# Reviewing a nanobody against a plasmodesmata callose-binding protein

A leucine on a target loop sat at the heart of this site, surrounded by side chains from the nanobody's framework and all three of its binding loops (CDRs). The target was a predicted plasmodesmata callose-binding protein from flowering plants (Mesangiospermae), possibly a single domain of it.

Target sequence: MHKGLAFCLLLSLSICNLIPPSMARNGVVTMELWCVAKNNAEDAQLQSALDWACGAGGADCSPIQQGGPCYDSTDIQNTASYVFNDYFLKHGMTDESCNFDNTAALTSLNPSYNKCKFPSR

Starting nanobody (VHH) sequence: EVQLVESGGGLVQPGGSLRLSCAASGVTSSSYTMGWFRQAPGKGREFVATHRVRRKSDRTNYADSVKGRFTISRDNAGNSVYLQMNSLRAEDTAVYYCLFEQWDPGGPGGLVDYWGQGTQVTVSS

Here is the predicted structure of the unmutated complex.
């Protein structure tokens, strides 16, 4: 009698009982997560967080530069979101890696825009 | 609590059109996202479209499989979202689910997703 996985054909029956429940919000399994700027975040706060992420944070900001597929000189929420998501994916997809001074939040809704496709795990 | 009421599904021939509606009540934020997912028999849920309600300007996004054929829109006065589906094909047959997503510090990762019950769309000759 064993421990935790639903691979009963290979192991004892007790393993079937330990499959972790799927993570769900409001009873629905969410297959993909992104880290994005909060819809109501202030531009100055986003700019500060973006500058940190591109610099000391080590995110790949080349796609949001002029000429890149994610460049958008009119909407910092779009460009910050791309960079926040890059950082998030590289840092274990934890709540802490999607904070950016309270300017970021998780979403299960694809945030891609124009030619800018957001990767996911 | 946010509640979602979906409508507009039905049976339609290939090439036809349908318009789905999703009305949200109990909304507590002026900044949220609404969207549509679909699930065909024997398949997982597939993203269809989103409408992000943002402080400065709204944004929309579409799955590649529906881009150019489907249009998401919202009622400026209310918390309703619509999906206009044109040039329907057999592979569009699915249950279509409305999703409402808002930030809530008590929820996992700070987000709470609310799902509708779904409305059936069947594209058949």
């Amino acid at each position: 009698m064993h421990k935790g996985l639903a691979f009963c054909l290979l192991l004892s029956l007790s393993i079937c009982n330990l499959i972790p429940p799927s993570m769900a919000r409001n009873g629905v399994v969410t297959m993909e997560l992104w880290c994005v700027a909060k819809n109501n975040a202030e531009d100055a706060q986003l700019q500060s967080a973006l500058d940190w992420a591109c610099g000391a944070g080590g995110a790949d900001c080349s796609p949001i530069q002029q000429g890149g597929p994610c460049y958008d000189s009119t909407d910092i929420q779009n460009t910050a979101s791309y960079v926040f998501n890059d950082y998030f994916l590289k840092h274990g997809m934890t709540d802490e890696s999607c904070n950016f001074d309270n300017t970021a939040a998780l979403t299960s809704l694809n945030p891609s825009y124009n030619k800018c496709k957001f990767p996911s795990r | 609590e946010v509640q979602l009421v979906e409508s507009g599904g039905g049976l339609v021939q290939p090439g036809g059109s349908l318009r789905l509606s999703c009305a949200a009540s109990g909304v507590t934020s002026s900044s949220y996202t609404m969207g549509w997912f679909r699930q065909a028999p024997g398949k997982g849920r597939e993203f269809v479209a989103t409408h992000r309600v943002r402080r400065k300007s709204d944004r929309t996004n579409y799955a590649d499989s529906v881009k150019g054929r489907f249009t998401i829109s919202r009622d400026n006065a209310g918390n309703s979202v619509y999906l206009q589906m044109n040039s329907l094909r057999a592979e569009d047959t699915a249950v279509y689910y409305c999703l409402f997503e808002q930030w809530d510090p008590g929820g996992p990762g700070g987000l709470v997703d609310y799902w509708g019950q779904g409305t059936q769309v069947t594209v058949s000759s």

All structures and binding outcomes here were computed, and none was measured. Residues are numbered sequentially along each chain, not by an antibody scheme.

At the start, binder Thr33, Phe37, Thr50, Leu99 and Glu101 enclosed that leucine, target Leu109. CDR1 and CDR2 hydrogen-bonded to target Asn39, while basic CDR2 side chains paired with target Glu42, Asp43 and Asp75. Each variant mutated the working design, meaning the best nanobody up to that point.

## Glu101Thr and Tyr114Gly

In CDR3, Glu101 formed a salt bridge with target Arg25, hydrogen-bonded to target Thr107 and Ser108, and lay against target Leu109. Tyr114 had no steady target contact. With both mutated, predicted affinity was far lower, and the starting design was retained.

No reliable bound structure emerged. Threonine may have been unable to reach glutamate's partners, or glycine may have loosened the loop, but the pair did not separate these effects.

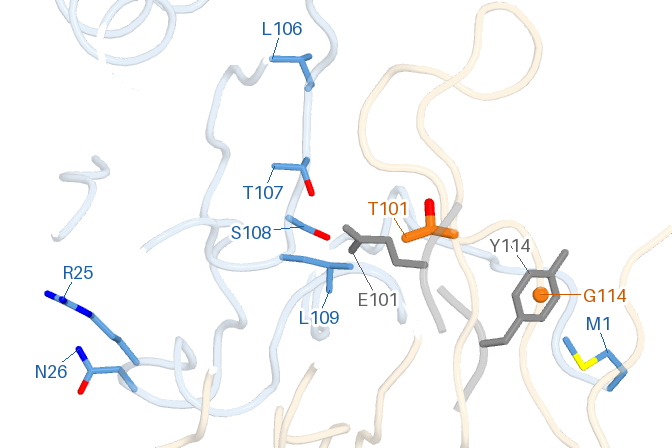
Glu101Thr and Tyr114Gly, with old side chains in gray, new ones in orange and target residues, including Arg25, Thr107 and Ser108, in blue. These views use one predicted model apiece and draw its polar contacts as dashes; the discussion ignores those that don't recur across predictions.

## Leu111Asp

Leu111 in CDR3 rested against target Arg25, Leu106 and Thr107. The aspartate variant was predicted to bind more tightly and became the working design.

Asp111 only grazed target Leu106, but the nanobody shifted. The backbones of binder Val53 and Asp104 gained hydrogen bonds to target Asn39 and Lys38, respectively, and binder Trp103 met target Asn39. Binder Asp113 lost its bond to target Ser108. The benefit probably came from this reseating more than from any contact of the aspartate itself.

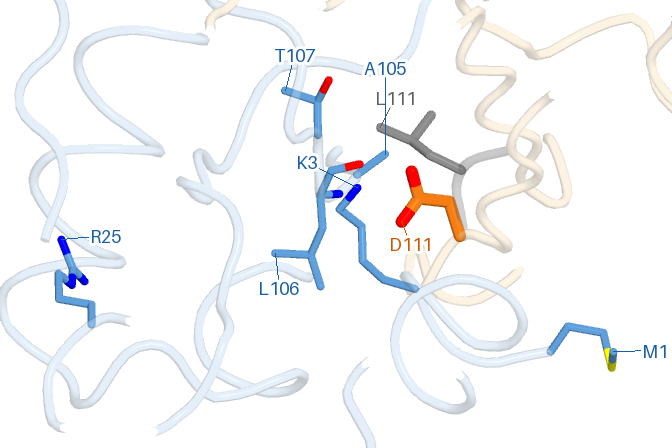
Leu111Asp, shown with target Arg25, Ala105, Leu106 and Thr107.

## Val112Tyr

The neighbouring CDR3 residue, Val112, made no lasting contact with the target. Tyrosine gave a design expected to be a weaker binder, so valine stayed.

The ring found no steady partner either, and a backbone hydrogen bond between binder Arg55 and target Asn39 disappeared. The contacts at the mutated position did not explain the decline.

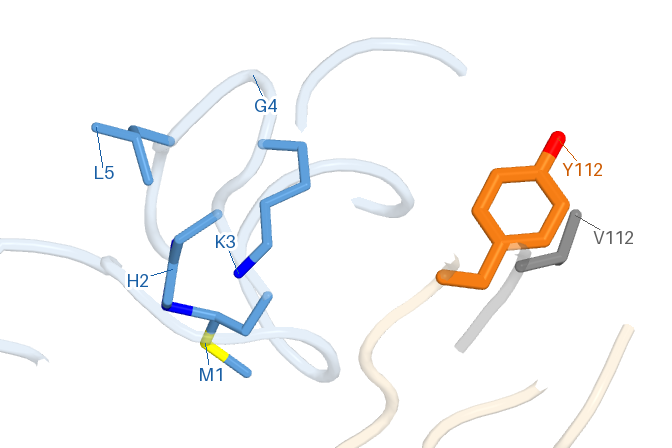
Val112Tyr, with target residues Met1 through Leu5.

## Arg52Lys

Arg52 in CDR2 only brushed target Pro111 in the working design. Exchanging it for lysine left predicted affinity far lower, and the mutation was dropped.

The variant could not be placed on the target with confidence. Since the positive charge was preserved, arginine's reach or its flat, hydrogen-bonding guanidinium group may have mattered, although its sparse target contact did not show how.

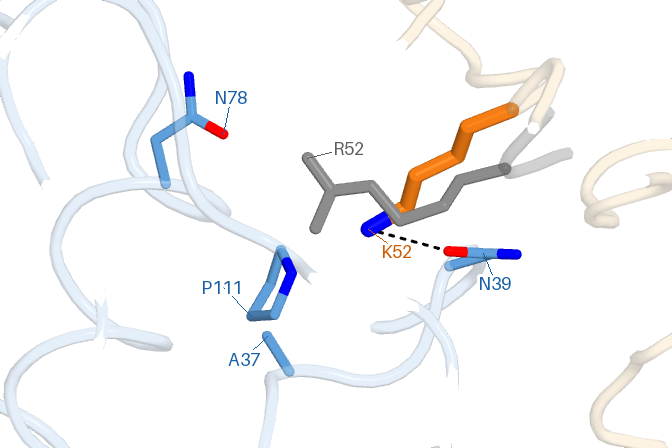
Arg52Lys, with target Ala37, Asn39, Asn78 and Pro111.

## Glu101Gln and Asp104Val

Binder Glu101 hydrogen-bonded to target Thr107 and the Ser108 backbone, while Asp104, also in CDR3, bonded through its own backbone to target Lys38. This variant was predicted to bind much more weakly and was set aside.

There was no dependable complex to inspect. Each mutation removed a negative charge, and branched valine could also have strained the loop, so neither could be blamed alone.

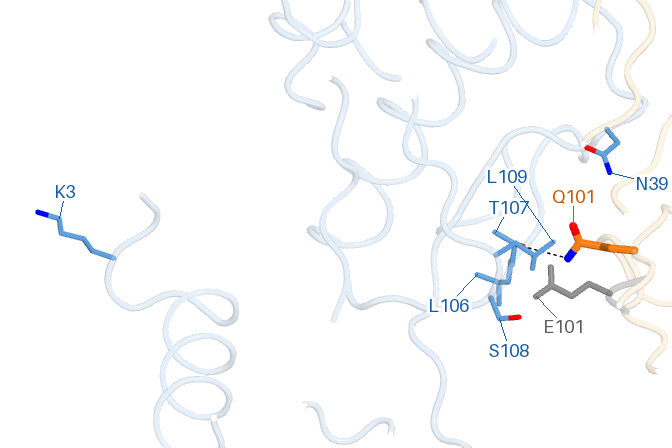
The Glu101Gln mutation, with target Thr107, Ser108 and Leu109.

## Leu99Met and Asp111Glu

Leu99, at the base of CDR3, touched target Leu109, and binder Asp111 lightly contacted target Leu106. With both side chains lengthened, the nanobody was expected to be a far weaker binder. Neither mutation was kept.

Its binding position was uncertain. Both substitutions preserved general chemical character, which suggested that length or shape mattered at one or both sites.

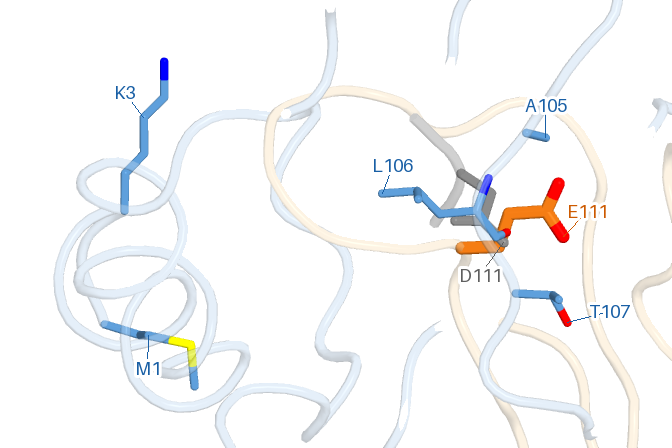
The Asp111Glu mutation, with target Ala105, Leu106 and Thr107.

## Thr50Ser

Thr50 in CDR2 formed part of the wall around target Leu109. Serine, which lacks its methyl group, left predicted affinity about the same, and the working design kept threonine.

Ser50 still touched target Leu109 and added a hydrogen bond to the backbone of target Asn110, while binder Arg55 lost its backbone bond to target Asn39. The methyl group appeared dispensable.

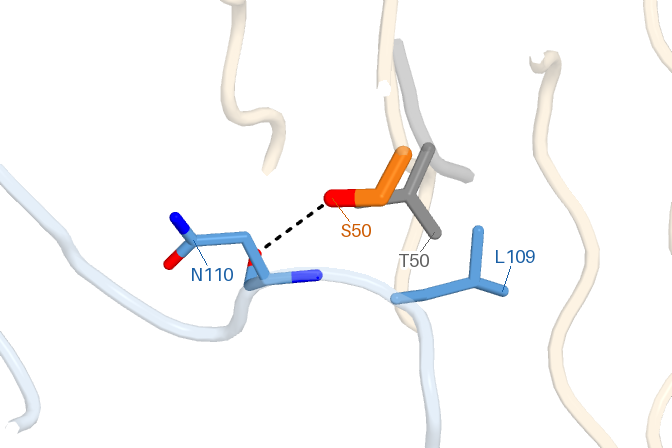
Thr50Ser, with target Leu109 and Asn110.

## Gly110Leu

Gly110 in CDR3 had no consistent partner on the target. The leucine variant was predicted to bind about as tightly as the working design and was not adopted.

The new side chain reached target Asp95, and the backbone bond from binder Arg55 to target Asn39 was again lost. A hydrocarbon against a charged residue probably offered little benefit.

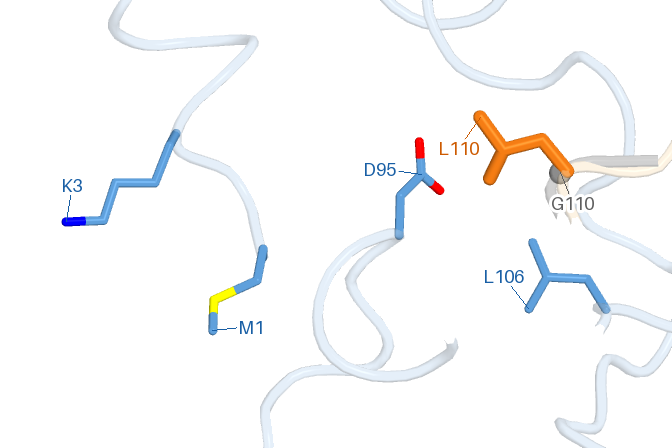
Gly110Leu, with target Asp95 and Leu106.

## Gly35Phe

Gly35, at the end of CDR1, lay just within reach of target Leu109. Predicted affinity was much lower with phenylalanine, so glycine remained.

No trustworthy binding arrangement was found. A likely cause was crowding, since a large ring here could have taken space needed by the target leucine or by the binder residues around it.

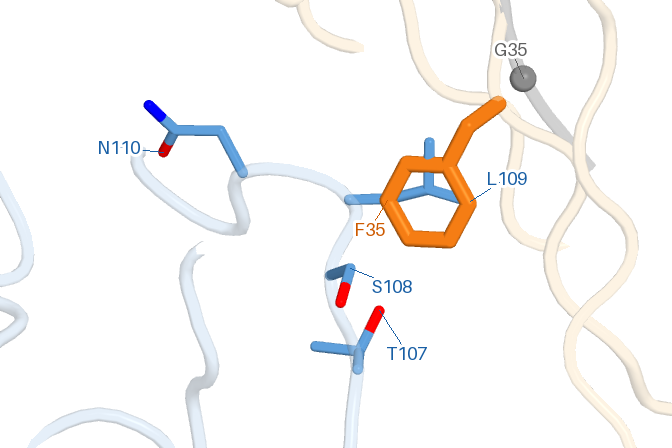
Gly35Phe laid onto the earlier design's pose, with target Thr107 through Asn110.

## Pro105Gly

Pro105 in CDR3 made glancing contact with target Lys38 and Asn102. With glycine, the nanobody was expected to be a stronger binder, and this mutation joined Leu111Asp in the working design.

Gly105 itself had no steady contact. The backbone hydrogen bond to target Lys38 passed from binder Asp104 to Trp103, binder Arg54 bonded to target Asn78, and binder Pro108 met target Asp95. Target Asn39 lost its backbone bond with binder Arg55 and its packing with binder Trp103. Removing proline's rigid ring plausibly let CDR3 settle more comfortably.

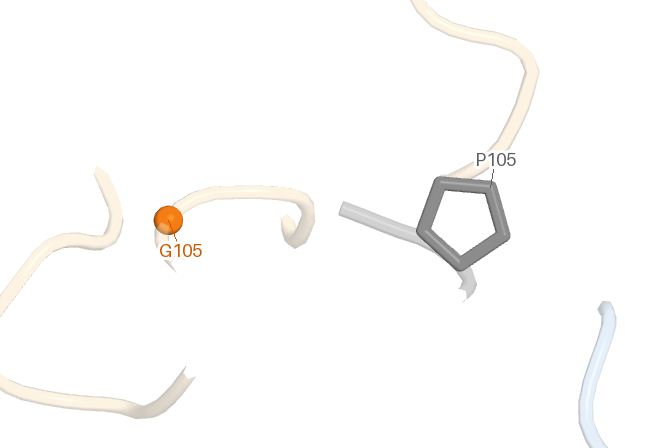
Pro105Gly, with the old binder laid onto the new pose and no target residue close enough to draw.

## Gln102Asn and Gly107Leu

Within CDR3, Gln102 had no stable target contact and Gly107 skimmed target Asn99 and Asn102. The double mutant was predicted to bind far more weakly and was discarded.

Neither new side chain engaged the target steadily, and the nanobody moved. Despite added packing on target Asn39 and Thr107, framework Phe37 and Phe47 lost contact with target Ser108 and Leu109, respectively, and binder Arg54 lost its bond to target Asn78. Either mutation might have reshaped CDR3 enough to unseat the framework.

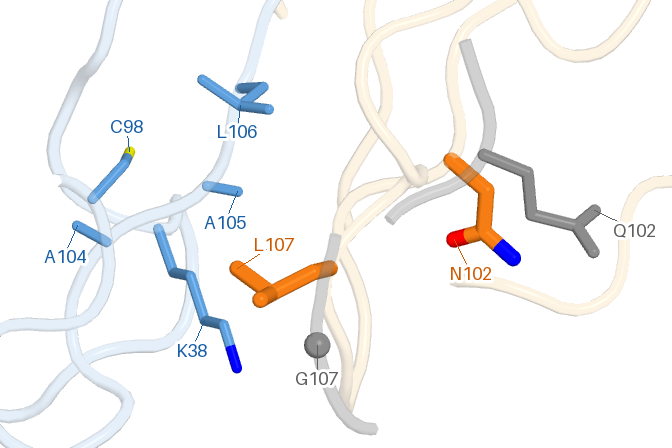
Gln102Asn and Gly107Leu, with the old binder laid onto the new pose beside target Lys38, Ala105 and Leu106.

## Leu99Phe

Binder Leu99, which sat against target Leu109, was next mutated alone. Phenylalanine made predicted affinity far lower, and leucine was retained.

The complex could not be modelled confidently. The ring was probably too bulky for the space beside the target leucine. A need for close shape matching would also fit the earlier variant containing Leu99Met, though that one carried a second mutation.

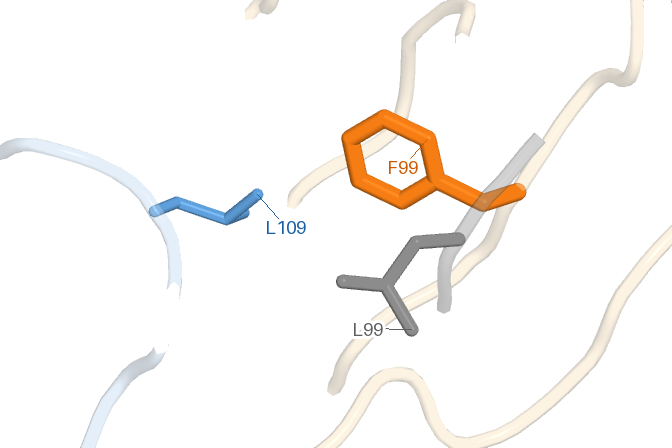
Leu99Phe, with target Leu109.

## Arg59Ile and Trp103Gln

Arg59 in CDR2 formed salt bridges with target Asp72 and Asp75. Trp103 in CDR3 lay across target Val36, Lys38 and Ala105, with its backbone bonded to that lysine. Predicted affinity was higher for the pair, and both mutations were carried forward.

Ile59 rested against target Tyr113, a natural partner for a nonpolar side chain. Gln103 kept the contacts with target Lys38 and Ala105 and added a hydrogen bond to the target's Asn39 backbone. Binder Thr33 also bonded to target Asn39, and binder Arg52 to target Thr107 and the Leu109 backbone, while binder Pro108 left target Asp95. The new contacts apparently outweighed the lost salt bridges, but the credit could not be divided between the mutations.

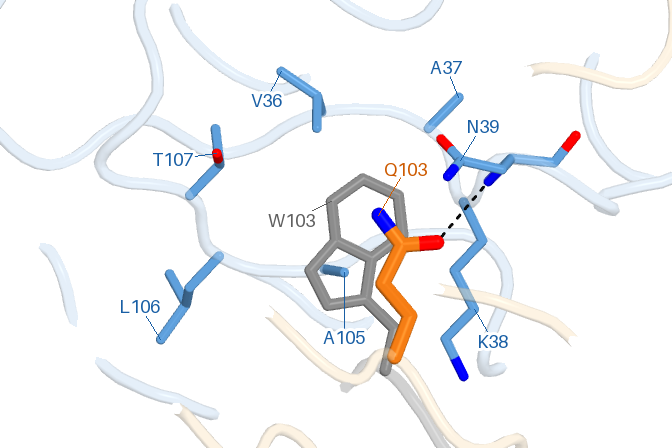
The Trp103Gln mutation, with target Val36, Lys38, Asn39 and Ala105.

## Arg52Val and Val53Asp

In CDR2, Arg52 now hydrogen-bonded to target Thr107 and the Leu109 backbone, and the backbone of binder Val53 bonded to target Asn39. Replacing both produced what was expected to be a much weaker binder, and the working design stood.

The nanobody shifted, with its Val52 leaning on target Asn39 and its Asp53 scarcely reaching that residue. Valine's side chain cannot supply arginine's hydrogen bonds. Together with Arg52Lys, this suggested a specific need for arginine, although the added aspartate may also have hurt.

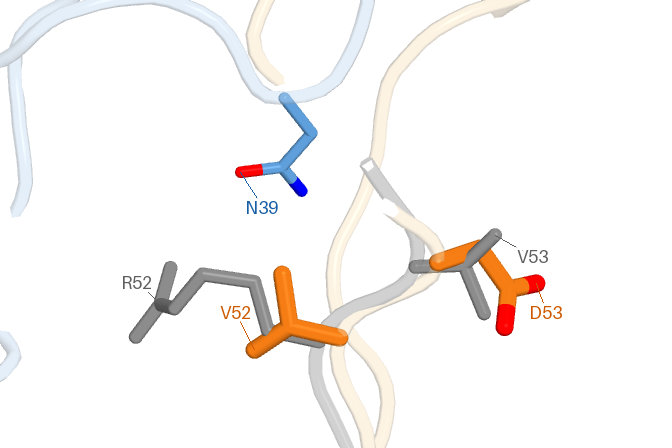
Arg52Val and Val53Asp, with the old binder laid onto the new pose beside target Asn39.

## Ser30Leu

Ser30 in CDR1 had no regular contact with the target. Predicted affinity was essentially unchanged with leucine, and serine stayed.

Leu30 likewise found no partner. Elsewhere, binder Gln103 gained packing on target Asn39, and the backbone of binder Arg55 lost a bond to target Gln77. The position seemed too peripheral for this exchange to matter.

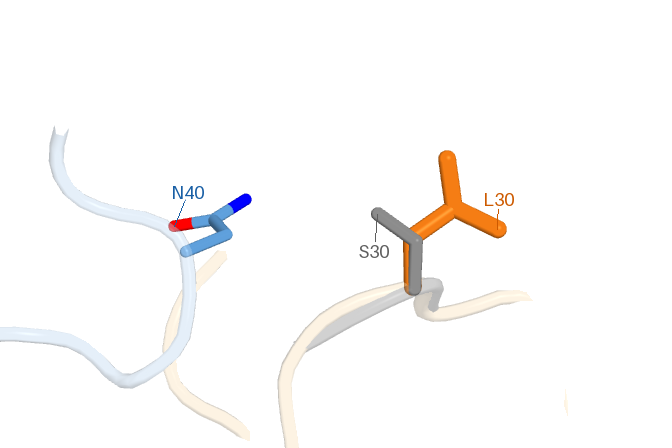
Ser30Leu, with target Asn40.

## Tyr32Gln

Tyr32 in CDR1 hydrogen-bonded through its backbone to target Asn39. The glutamine variant was predicted to bind more weakly and was not kept.

Gln32 made only marginal contact with target Asn39. New contacts from binder Thr50, Arg52 and Arg54 to target Asn110, Thr107 and Ser81, respectively, did not compensate. The aromatic ring may have helped hold the CDR1 backbone in position for its bond.

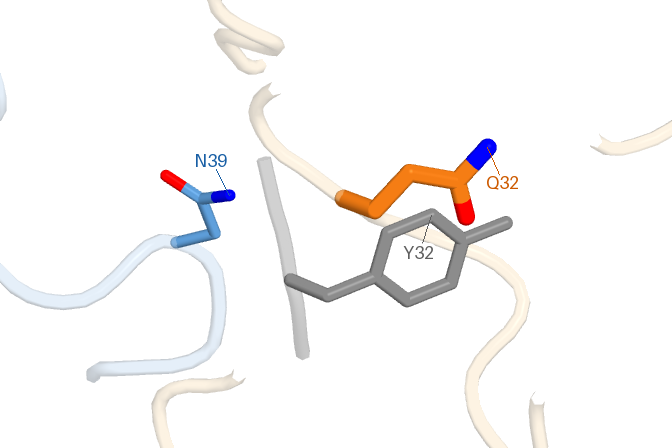
Tyr32Gln, with target Asn39.

## Glu101Gln

Binder Glu101 still hydrogen-bonded to target Thr107 and the Ser108 backbone, and lay against target Thr107 and Leu109. With glutamine as the only change, predicted affinity was far lower, so glutamate remained.

Gln101 retained just the bond to target Thr107. As the nanobody shifted, its Arg52 traded bonds with target Thr107 and Leu109 for bonds with target Ala37 and Asn39, and its Phe37 left target Ser108. A carboxylate accepts hydrogen bonds at both oxygens, whereas an amide replaces one with a donor. Losing that group could explain all the variants at this position.

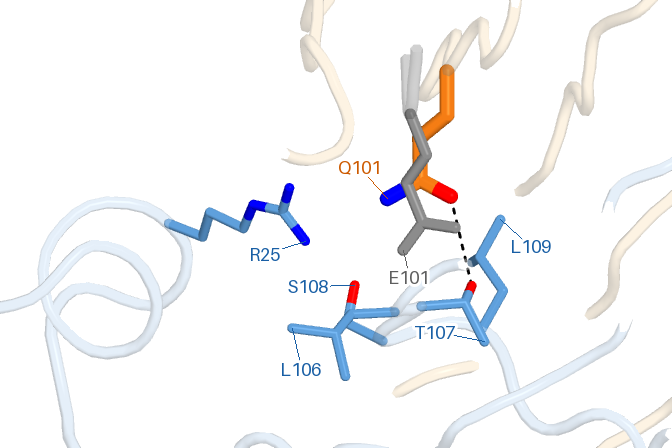
Glu101Gln, with target Arg25, Thr107, Ser108 and Leu109.

## Ile59Leu

Ile59 in CDR2 contacted target Tyr113. With its isomer leucine, the nanobody was expected to bind about equally well, and isoleucine was retained.

Leu59 touched both Pro111 and Tyr113 of the target. Binder Gln103 and Pro108 gained packing, while binder Arg55 and Lys56 lost contacts with target Gln77 and Asp75. Either branched nonpolar side chain appeared to suit this spot.

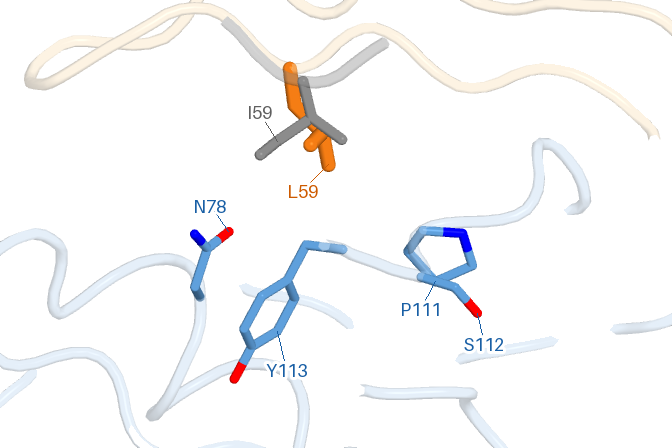
Ile59Leu, with target Pro111, Ser112 and Tyr113.

## The design with Arg59Ile, Trp103Gln, Pro105Gly and Leu111Asp

The best design overall carried these four mutations. It was predicted to bind far more tightly than the starting nanobody, and its interface was modelled with confidence.

Final sequence: EVQLVESGGGLVQPGGSLRLSCAASGVTSSSYTMGWFRQAPGKGREFVATHRVRRKSDITNYADSVKGRFTISRDNAGNSVYLQMNSLRAEDTAVYYCLFEQQDGGGPGGDVDYWGQGTQVTVSS

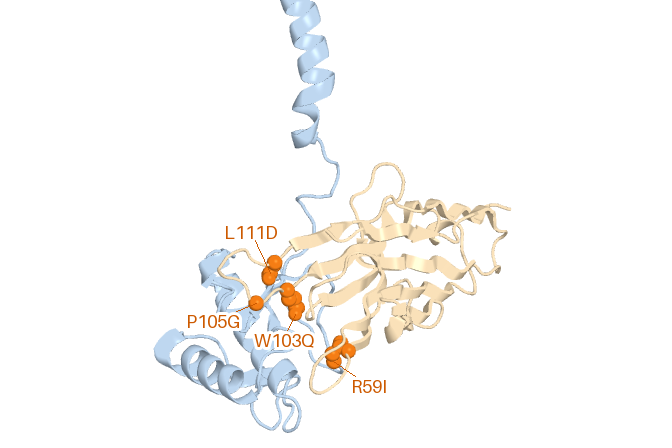
The whole final complex, with the target pale blue, the binder pale orange and the side chains changed from the start as orange spheres.

## What the target wanted from a binder

The predictions favored a snug enclosure for target Leu109, built from binder Thr33, Phe37, Phe47, Thr50 and Leu99, with Gly35 apparently leaving room. Beside it, they favored glutamate at binder position 101 and arginine at 52, hydrogen-bonding along target Thr107 to Leu109. Serine was tolerated at binder position 50.

Around target Lys38 and Asn39, the favored design offered hydrogen bonds from Thr33, Gln103 and the backbones of Tyr32, Val53 and Arg55. Its basic Arg54, Arg55 and Lys56 met target Asp75 and Asp43, though they were never mutated. Isoleucine or leucine at binder position 59 suited target Tyr113. In CDR3, the predictions preferred Gly105 and Asp111, the latter ultimately bonding to the backbone of target Leu106.

The predictions argued against phenylalanine at binder positions 35 and 99, glutamine at 32, tyrosine at 112, and even close substitutes for Arg52 or Glu101. Adding leucine at the edge of the interface, at binder position 30 or 110, brought no predicted gain.